The starting design was a 117-residue nanobody (VHH) modelled against a DUF3558 domain-containing protein from Kibdelosporangium aridum, possibly a single domain of it. All structures, and every gain, loss or tie in binding, were computed rather than measured.

Target sequence: MTRRWVVSISALTFLAAGCAAENPPAAQPPGTNSSSASLPTSNTGQQSAPITAACPLLSNDDLTRLLNNGKDAKLTPTERKPEDDDGNKIYRCAYTRGGNTALELIAREFPATNGRSAASAIDSMGKSAKSKTTPVSGVGEAAVFYPTSDGTGVLLAGAKHSGDNVRLIALTGPKVLPQEKLTEVAAAVMARL

Starting nanobody: QVQLQESGGGLVEAGGSLRLSCLGSGLTFSFSITGWFRQAPGKEREFVASIDWGDGSTNYADSVKGRFTISRDNAKNTVYLQMSSLKPEDTAVYYCAGLDYDLETVWGQGTQVTVSS

Here is the predicted structure of the unmutated complex.
């Protein structure tokens, strides 16, 4: 069967490549962002609890309410084995039915060092996109939306600072999902971080 | 199984208008979202407009805002795309797509829109 909006491999590889491509400290983006993107945050710099899994950040009840007009798609949140990126874990939750993935959430945290910031991480993801990207407001300090590279889905990523770290999420879903619906879900996830 | 069928495509001069229809059928018609996408030769299929069947909210690609309007007729299980002020760059195959309540996508077969200068 070809019911594939599935982009789990692509989304995972893309996120790791985008963020991991900044791991060389000497290759960090310039700090000269004269960035108008320093939006005021309501956070006072308080440190939240560590990220230890992705699935607890987004329940099937959240998806029912925010994406599916109150109808239960009968998804099972399935926590994947975390990946390790230079000592920083990448957590992934697949929302599956019958072995097929309908949505995927990735959550990660990494130090805000060597020019890495919420804004630069999101900019790096947008630059690795193969399609036109759209800036998004309301999901952390910086966020972006674009079609996935295999053409079957859409991705929304957002990031914010948390103490000396950056916290980043990415949410992928079927191509027909509008940006507005994905934004609502991603904002709910970001608020829990 | 739910099916989608587009109609209303054709040839139109620049500045003209055209209305596309997307008829849904099946034993249990239940989409949460229906959208229009288009694909010009040599390009990837791109988003045009969408409508949420629950709350009626709509979204548009920047390239069509102010010129295209998506709407629905629940009694006819039909979604429309009213296109106005058409430009040659709107030339494409237009596809209707629906996201059902299992979050699975159904695509129509496409209808050609050609805008001549």

Residues are numbered sequentially along each chain, without an antibody scheme. The nanobody sat across two neighbouring target stretches. The first, P174 to P178, was largely nonpolar and was covered by binder I33 (CDR1), L99 and T105 (CDR3), and framework F37 and W107. The second, N68 to A73, was more polar and met binder D52, Y101 and L103. Salt bridges joined binder D52 and D55 to target K181, and binder E104 to target R3 and R97. This design served as the first lead, and every substitution was made in the binder.

The first candidate was D52->R + L99->A + Y101->W. In CDR2, D52 hydrogen-bonded to target N69 and paired with K181. In CDR3, L99 lay against target P174, V176 and L177, while Y101 met N68 and K71. Compared with the current lead, the candidate gave far looser predicted binding and could not be placed reliably. Charge reversal beside K181 and loss of the leucine's nonpolar surface were both plausible causes, although neither was isolated.

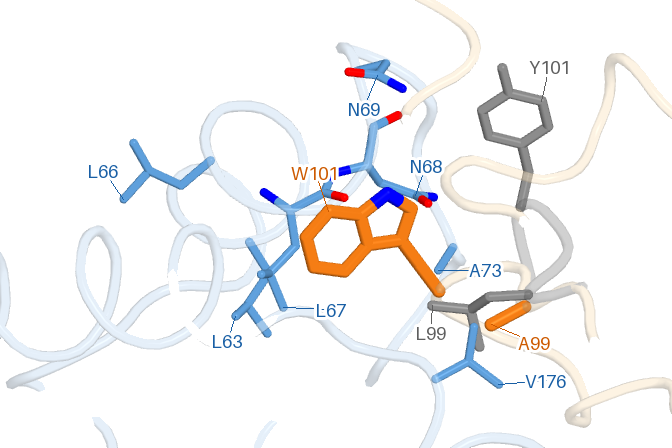
Y101->W and L99->A laid onto the earlier pose near target N68, N69 and V176, with old side chains gray, new ones orange and target residues blue. Dashes in these pictures mark polar contacts in a single prediction; some don't hold up in repeat predictions, and the text doesn't count them.

N59->W altered a CDR2 residue that only grazed target P178 and E180. Predicted binding improved over the current lead. The tryptophan packed against target P178, E180 and K181, and binder I33 also reached K181, while CDR3 contacts with target R97 and A73 were rearranged or lost. The broad indole probably covered the proline ring and the aliphatic parts of the charged side chains better than asparagine could. W59 was carried forward.

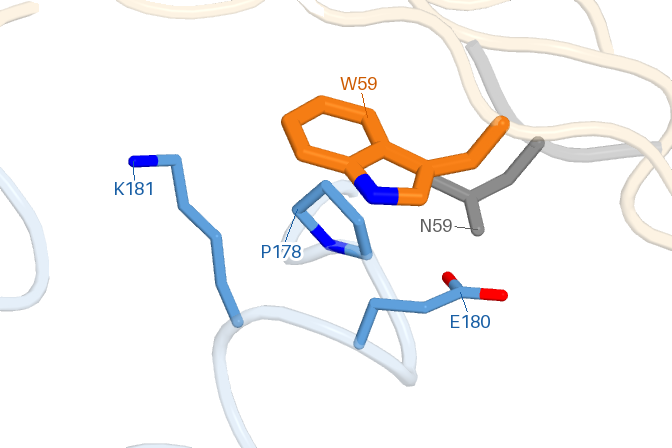
N59->W beside target P178, E180 and K181.

T105->R replaced the CDR3 threonine resting on target V176. In terms of expected binding, it made the nanobody far inferior to the current lead, with no dependable binding orientation. A long, charged side chain was presumably hard to accommodate at this nonpolar spot.

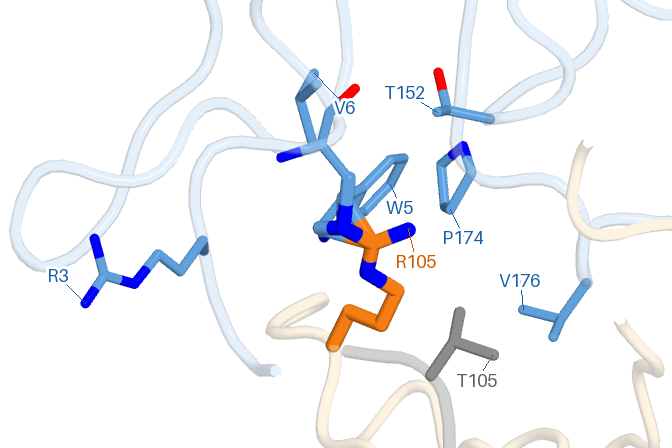
T105->R near target T152, P174 and V176.

G35->M + W59->Y + D102->A touched all three CDRs. G35 had marginal contact with target V176, W59 covered P178, E180 and K181, and D102 formed a salt bridge with R97. The combination produced much looser modelled binding than the current lead, and its placement was uncertain. Crowding at position 35, a smaller ring at 59 or the missing charge at 102 could each have contributed.

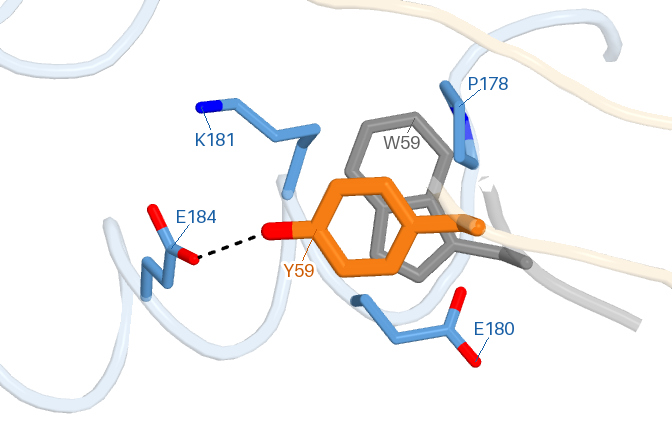
W59->Y near target P178, E180, K181 and E184.

G54->L added a side chain in CDR2, where glycine scarcely reached target N69. Predicted binding held steady. The leucine packed against N69, and target R97 exchanged its salt bridge with binder D102 for one with E104. The added contact apparently offered little at this polar site, and the lead kept G54.

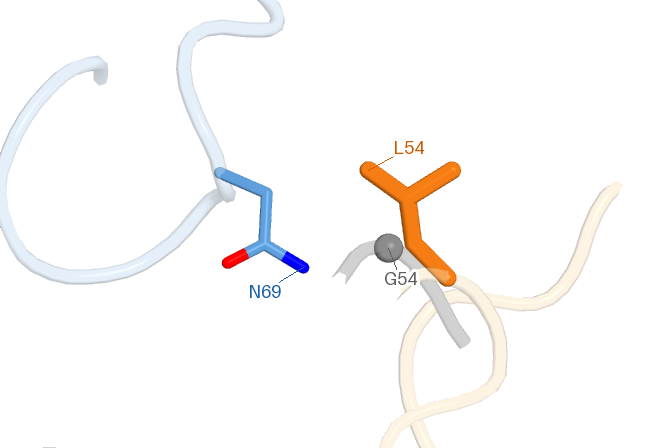
G54->L beside target N69.

The next candidate was S50->G + L99->K + T105->K. S50 in CDR2 brushed target P178, while L99 and T105 both lay on V176, with L99 extending to P174 and L177. The candidate was predicted to be far inferior to the current lead and yielded no trustworthy complex. Placing lysines on a nonpolar patch, close to target K175, was a likely liability, though the effect of G50 could not be separated.

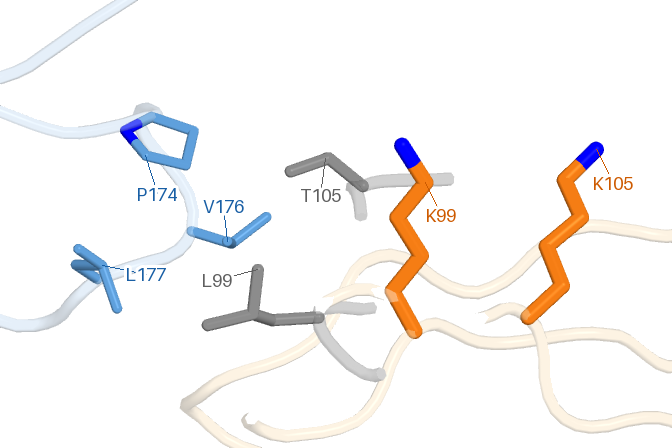
L99->K and T105->K near target P174, V176 and L177.

T105->V exchanged the hydroxyl of the threonine on target V176 for a methyl group. This produced looser predicted binding than the current lead. Valine retained V176 and also reached P174, so the contacts did not explain the decline. Because the two residues are nearly the same size, the hydroxyl itself may have been useful.

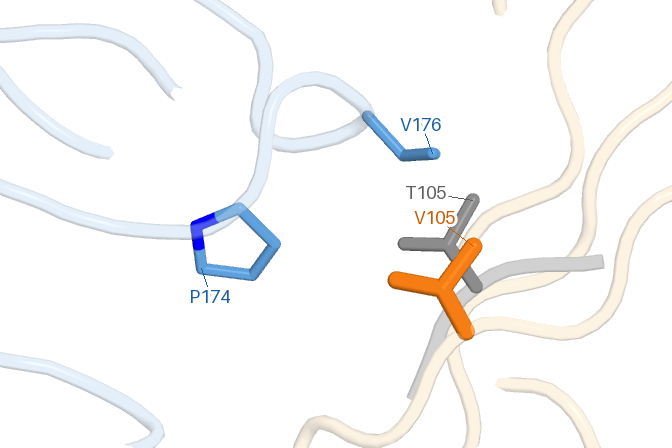
T105->V beside target P174 and V176.

G35->S + G98->D + T105->F changed three residues facing target V176: glycines in CDR1 and CDR3 that hardly touched it, and the threonine packed against it. Modelled binding deteriorated sharply, and no reliable arrangement emerged. Every substitution added bulk around the same valine, and one added charge, which together may have kept it from seating against the binder.

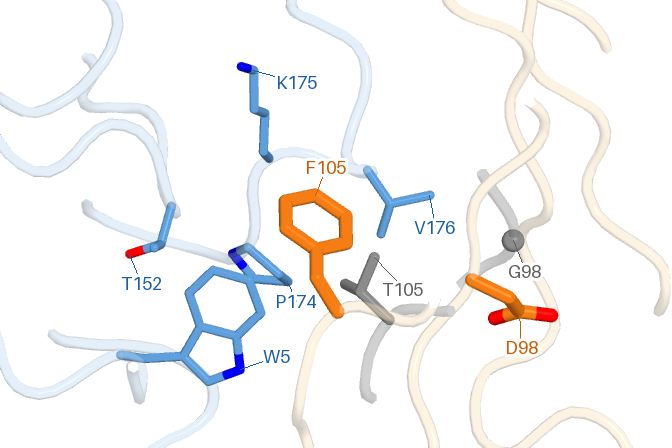
T105->F and G98->D near target P174, K175 and V176.

L103->R replaced a CDR3 leucine that contacted target A102. It left the nanobody far inferior to the current lead in predicted binding, without a credible docked position. The site probably needed a nonpolar side chain, and nearby target R97 may also have disfavored a positive charge.

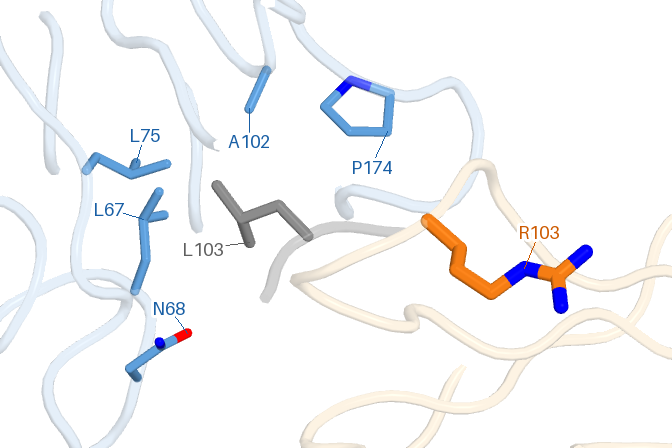
L103->R laid onto the earlier pose near target L67, L75 and A102.

T105->I returned to the threonine on target V176. Compared with the current lead, it gave looser computed binding. Isoleucine contacted both P174 and V176, and binder L103 regained target A73. As with valine, extra nonpolar contact did not translate into a gain, again suggesting a preference for a small polar residue.

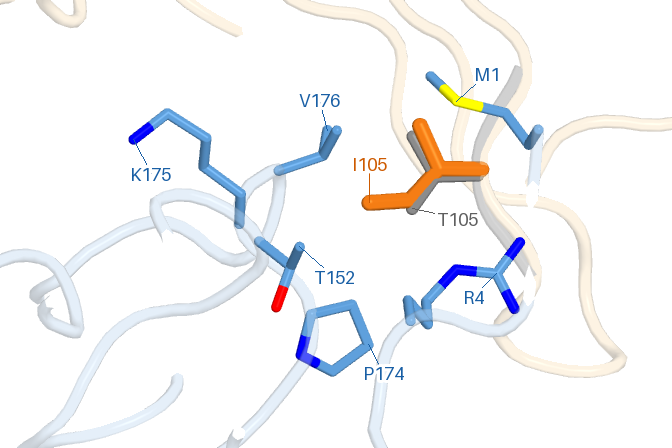
T105->I near target P174, K175 and V176.

D52->S + W59->N + Y101->F altered the aspartate bound to target N69 and K181, the tryptophan over P178, E180 and K181, and the tyrosine beside N68 and K71. Predicted binding fell far below that of the current lead, and the complex was poorly defined. Reverting W59 undid an earlier gain, but the starting design had docked with N59, so removal of the D52 charge or the Y101 hydroxyl probably contributed too.

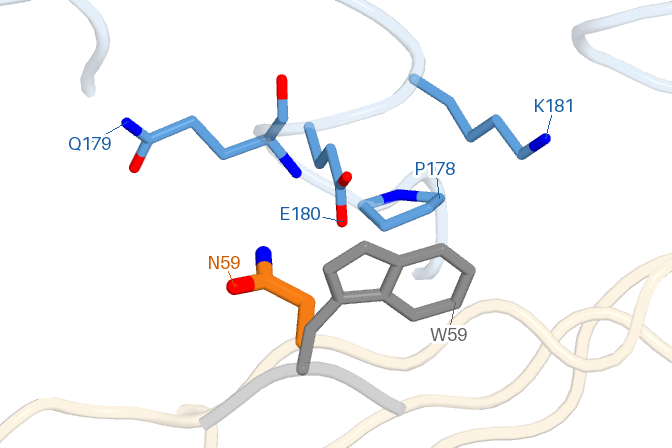
W59->N near target P178, Q179, E180 and K181.

G54->H revisited the CDR2 glycine at the fringe of target N69. Its expected binding was on par with the current lead. Histidine packed against N69, while binder Y101 lost its packing with target N68 and the R97 salt bridge again moved from binder D102 to E104. With leucine also neutral, position 54 appeared tolerant but unrewarding, and glycine was retained.

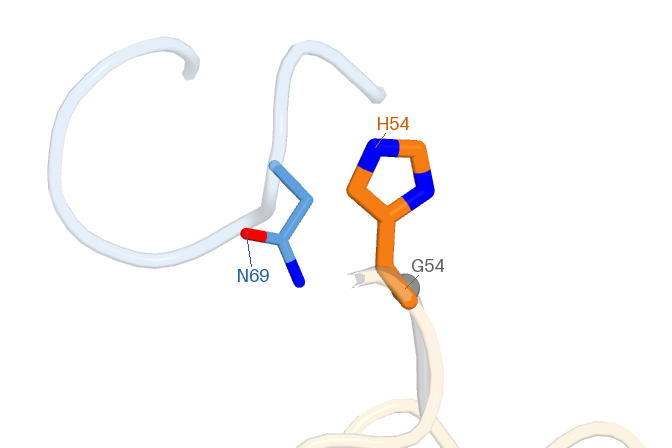
G54->H beside target N69.

In G35->I + G98->L + Y101->K, the substituted residues were the glycines skirting target V176 and the tyrosine lying against N68 and K71. The candidate produced far looser predicted binding than the current lead and found no convincing orientation. Even nonpolar side chains may have been too large for the glycine positions, and K101 would have brought a like charge toward target K71.

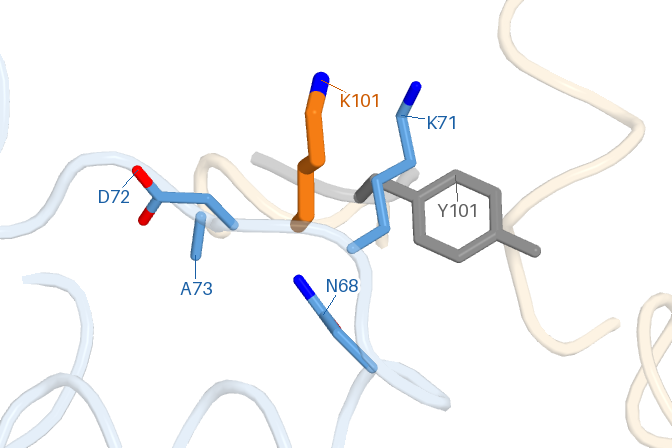
Y101->K laid onto the earlier pose near target N68, K71, D72 and A73.

S32->T added a methyl group to a CDR1 serine that had only slight contact with target N68. Modelled binding improved over the current lead. T32 hydrogen-bonded to target N69, including through a backbone group. Binder L103 gained contact with target N68 and A73, and E104 recovered its salt bridge with R97. The branched side chain may have steadied CDR1 against the asparagines while keeping a hydroxyl available. This candidate, carrying T32 and W59, became the lead.

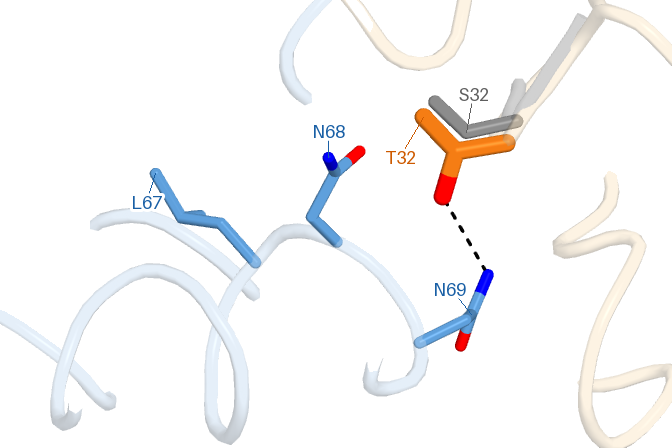
S32->T beside target L67, N68 and N69.

S50->I + D52->S + W59->Y concentrated on CDR2, where S50 lightly touched target P178, D52 bound N69 and K181, and W59 covered P178, E180 and K181. The result was predicted to be far inferior to the current lead, with no reliable placement. Serine could not preserve the K181 salt bridge, and tyrosine offered less surface than tryptophan, but the individual costs remained unresolved.

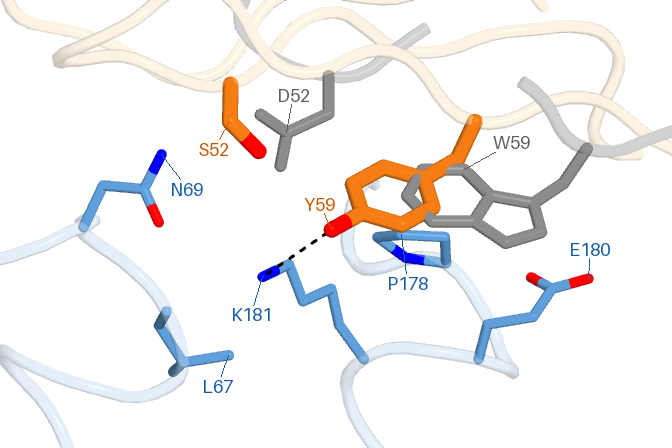
W59->Y and D52->S near target N69, P178, E180 and K181.

S50->R + D52->L + G98->Q replaced the serine near target P178, the aspartate linking N69 and K181, and the glycine near V176. It gave much looser computed binding than the current lead, and the nanobody's position was again uncertain. Removing an acid while adding a base near K181 was probably unfavorable, and glutamine may have crowded V176.

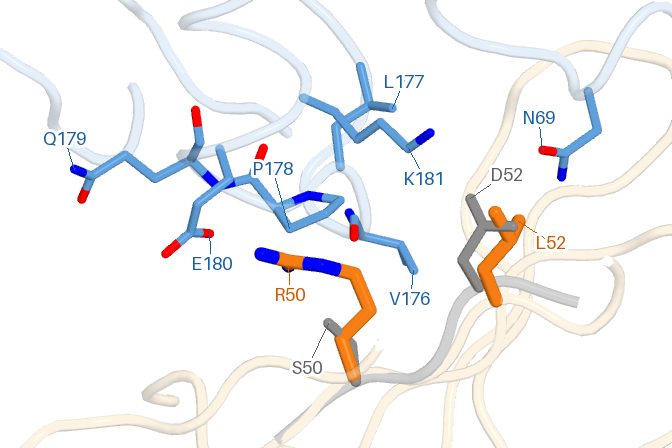
S50->R and D52->L laid onto the earlier pose near target N69, P178 and K181.

I33->V + D102->Y + T105->S combined one CDR1 and two CDR3 substitutions. I33 lay against target P178 and K181, D102 packed against R97 and shared a backbone hydrogen bond with it, and T105 rested on V176. Predicted binding improved over the current lead. V33 kept only P178, Y102 packed against A73 and R97, and S105 scarcely touched P174 and V176. Binder W107 now reached target V176, D52 packed against K181, and the T32 side-chain hydrogen bond moved from N69 to N68. The smaller side chains may have allowed closer seating while tyrosine covered the arginine, but no substitution could be credited alone. All three were carried forward.

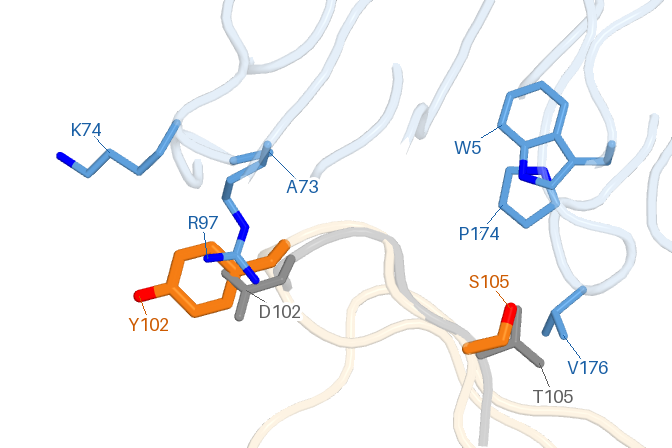
D102->Y and T105->S near target A73, R97, P174 and V176.

That candidate was the best overall. It differed from the start by S32->T + I33->V + N59->W + D102->Y + T105->S, had a confidently modelled interface, and was predicted to bind far better than the starting design.

Final nanobody: QVQLQESGGGLVEAGGSLRLSCLGSGLTFSFTVTGWFRQAPGKEREFVASIDWGDGSTWYADSVKGRFTISRDNAKNTVYLQMSSLKPEDTAVYYCAGLDYYLESVWGQGTQVTVSS

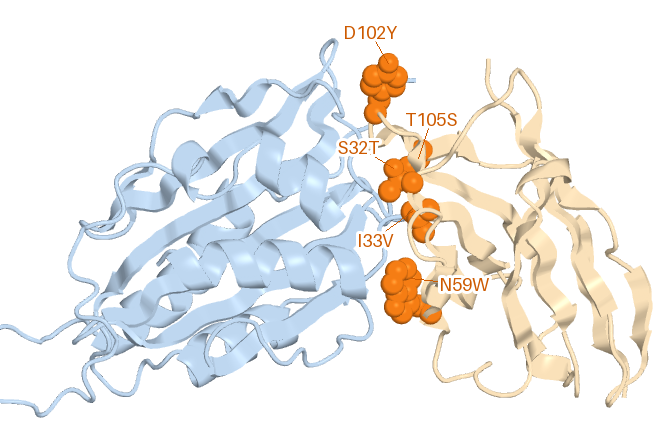
The whole final complex, with the target pale blue, the binder pale orange and the side chains that differ from the start as orange spheres.

The predictions favored nonpolar and aromatic coverage of target P174 to P178, supplied by binder V33, F37, L99 and W107, with tryptophan at 59 extending over E180 and K181. At target N68 and N69 they favored hydrogen-bonding partners: threonine at binder position 32, aspartate at 52, which also paired with K181, and the backbone of Y101. Binder L103 provided nonpolar contact with target L67, N68 and A73, while Y102 and acidic E104 flanked R97. Single substitutions supported T32, W59 and L103 directly, whereas the evidence for D52, L99 and Y101 came from contacts and combined changes.

The predictions disfavored arginine at binder positions 103 and 105, and nonpolar replacements at 105, where a small hydroxyl-bearing residue fitted best. Every candidate that enlarged G35 or G98, or removed D52, was predicted to bind far worse, though always alongside other substitutions. Added contact alone was insufficient, as positions 54 and 105 showed. The preferred binder left room around target V176, covered the surrounding nonpolar surface, and offered acidic partners to R97 and K181.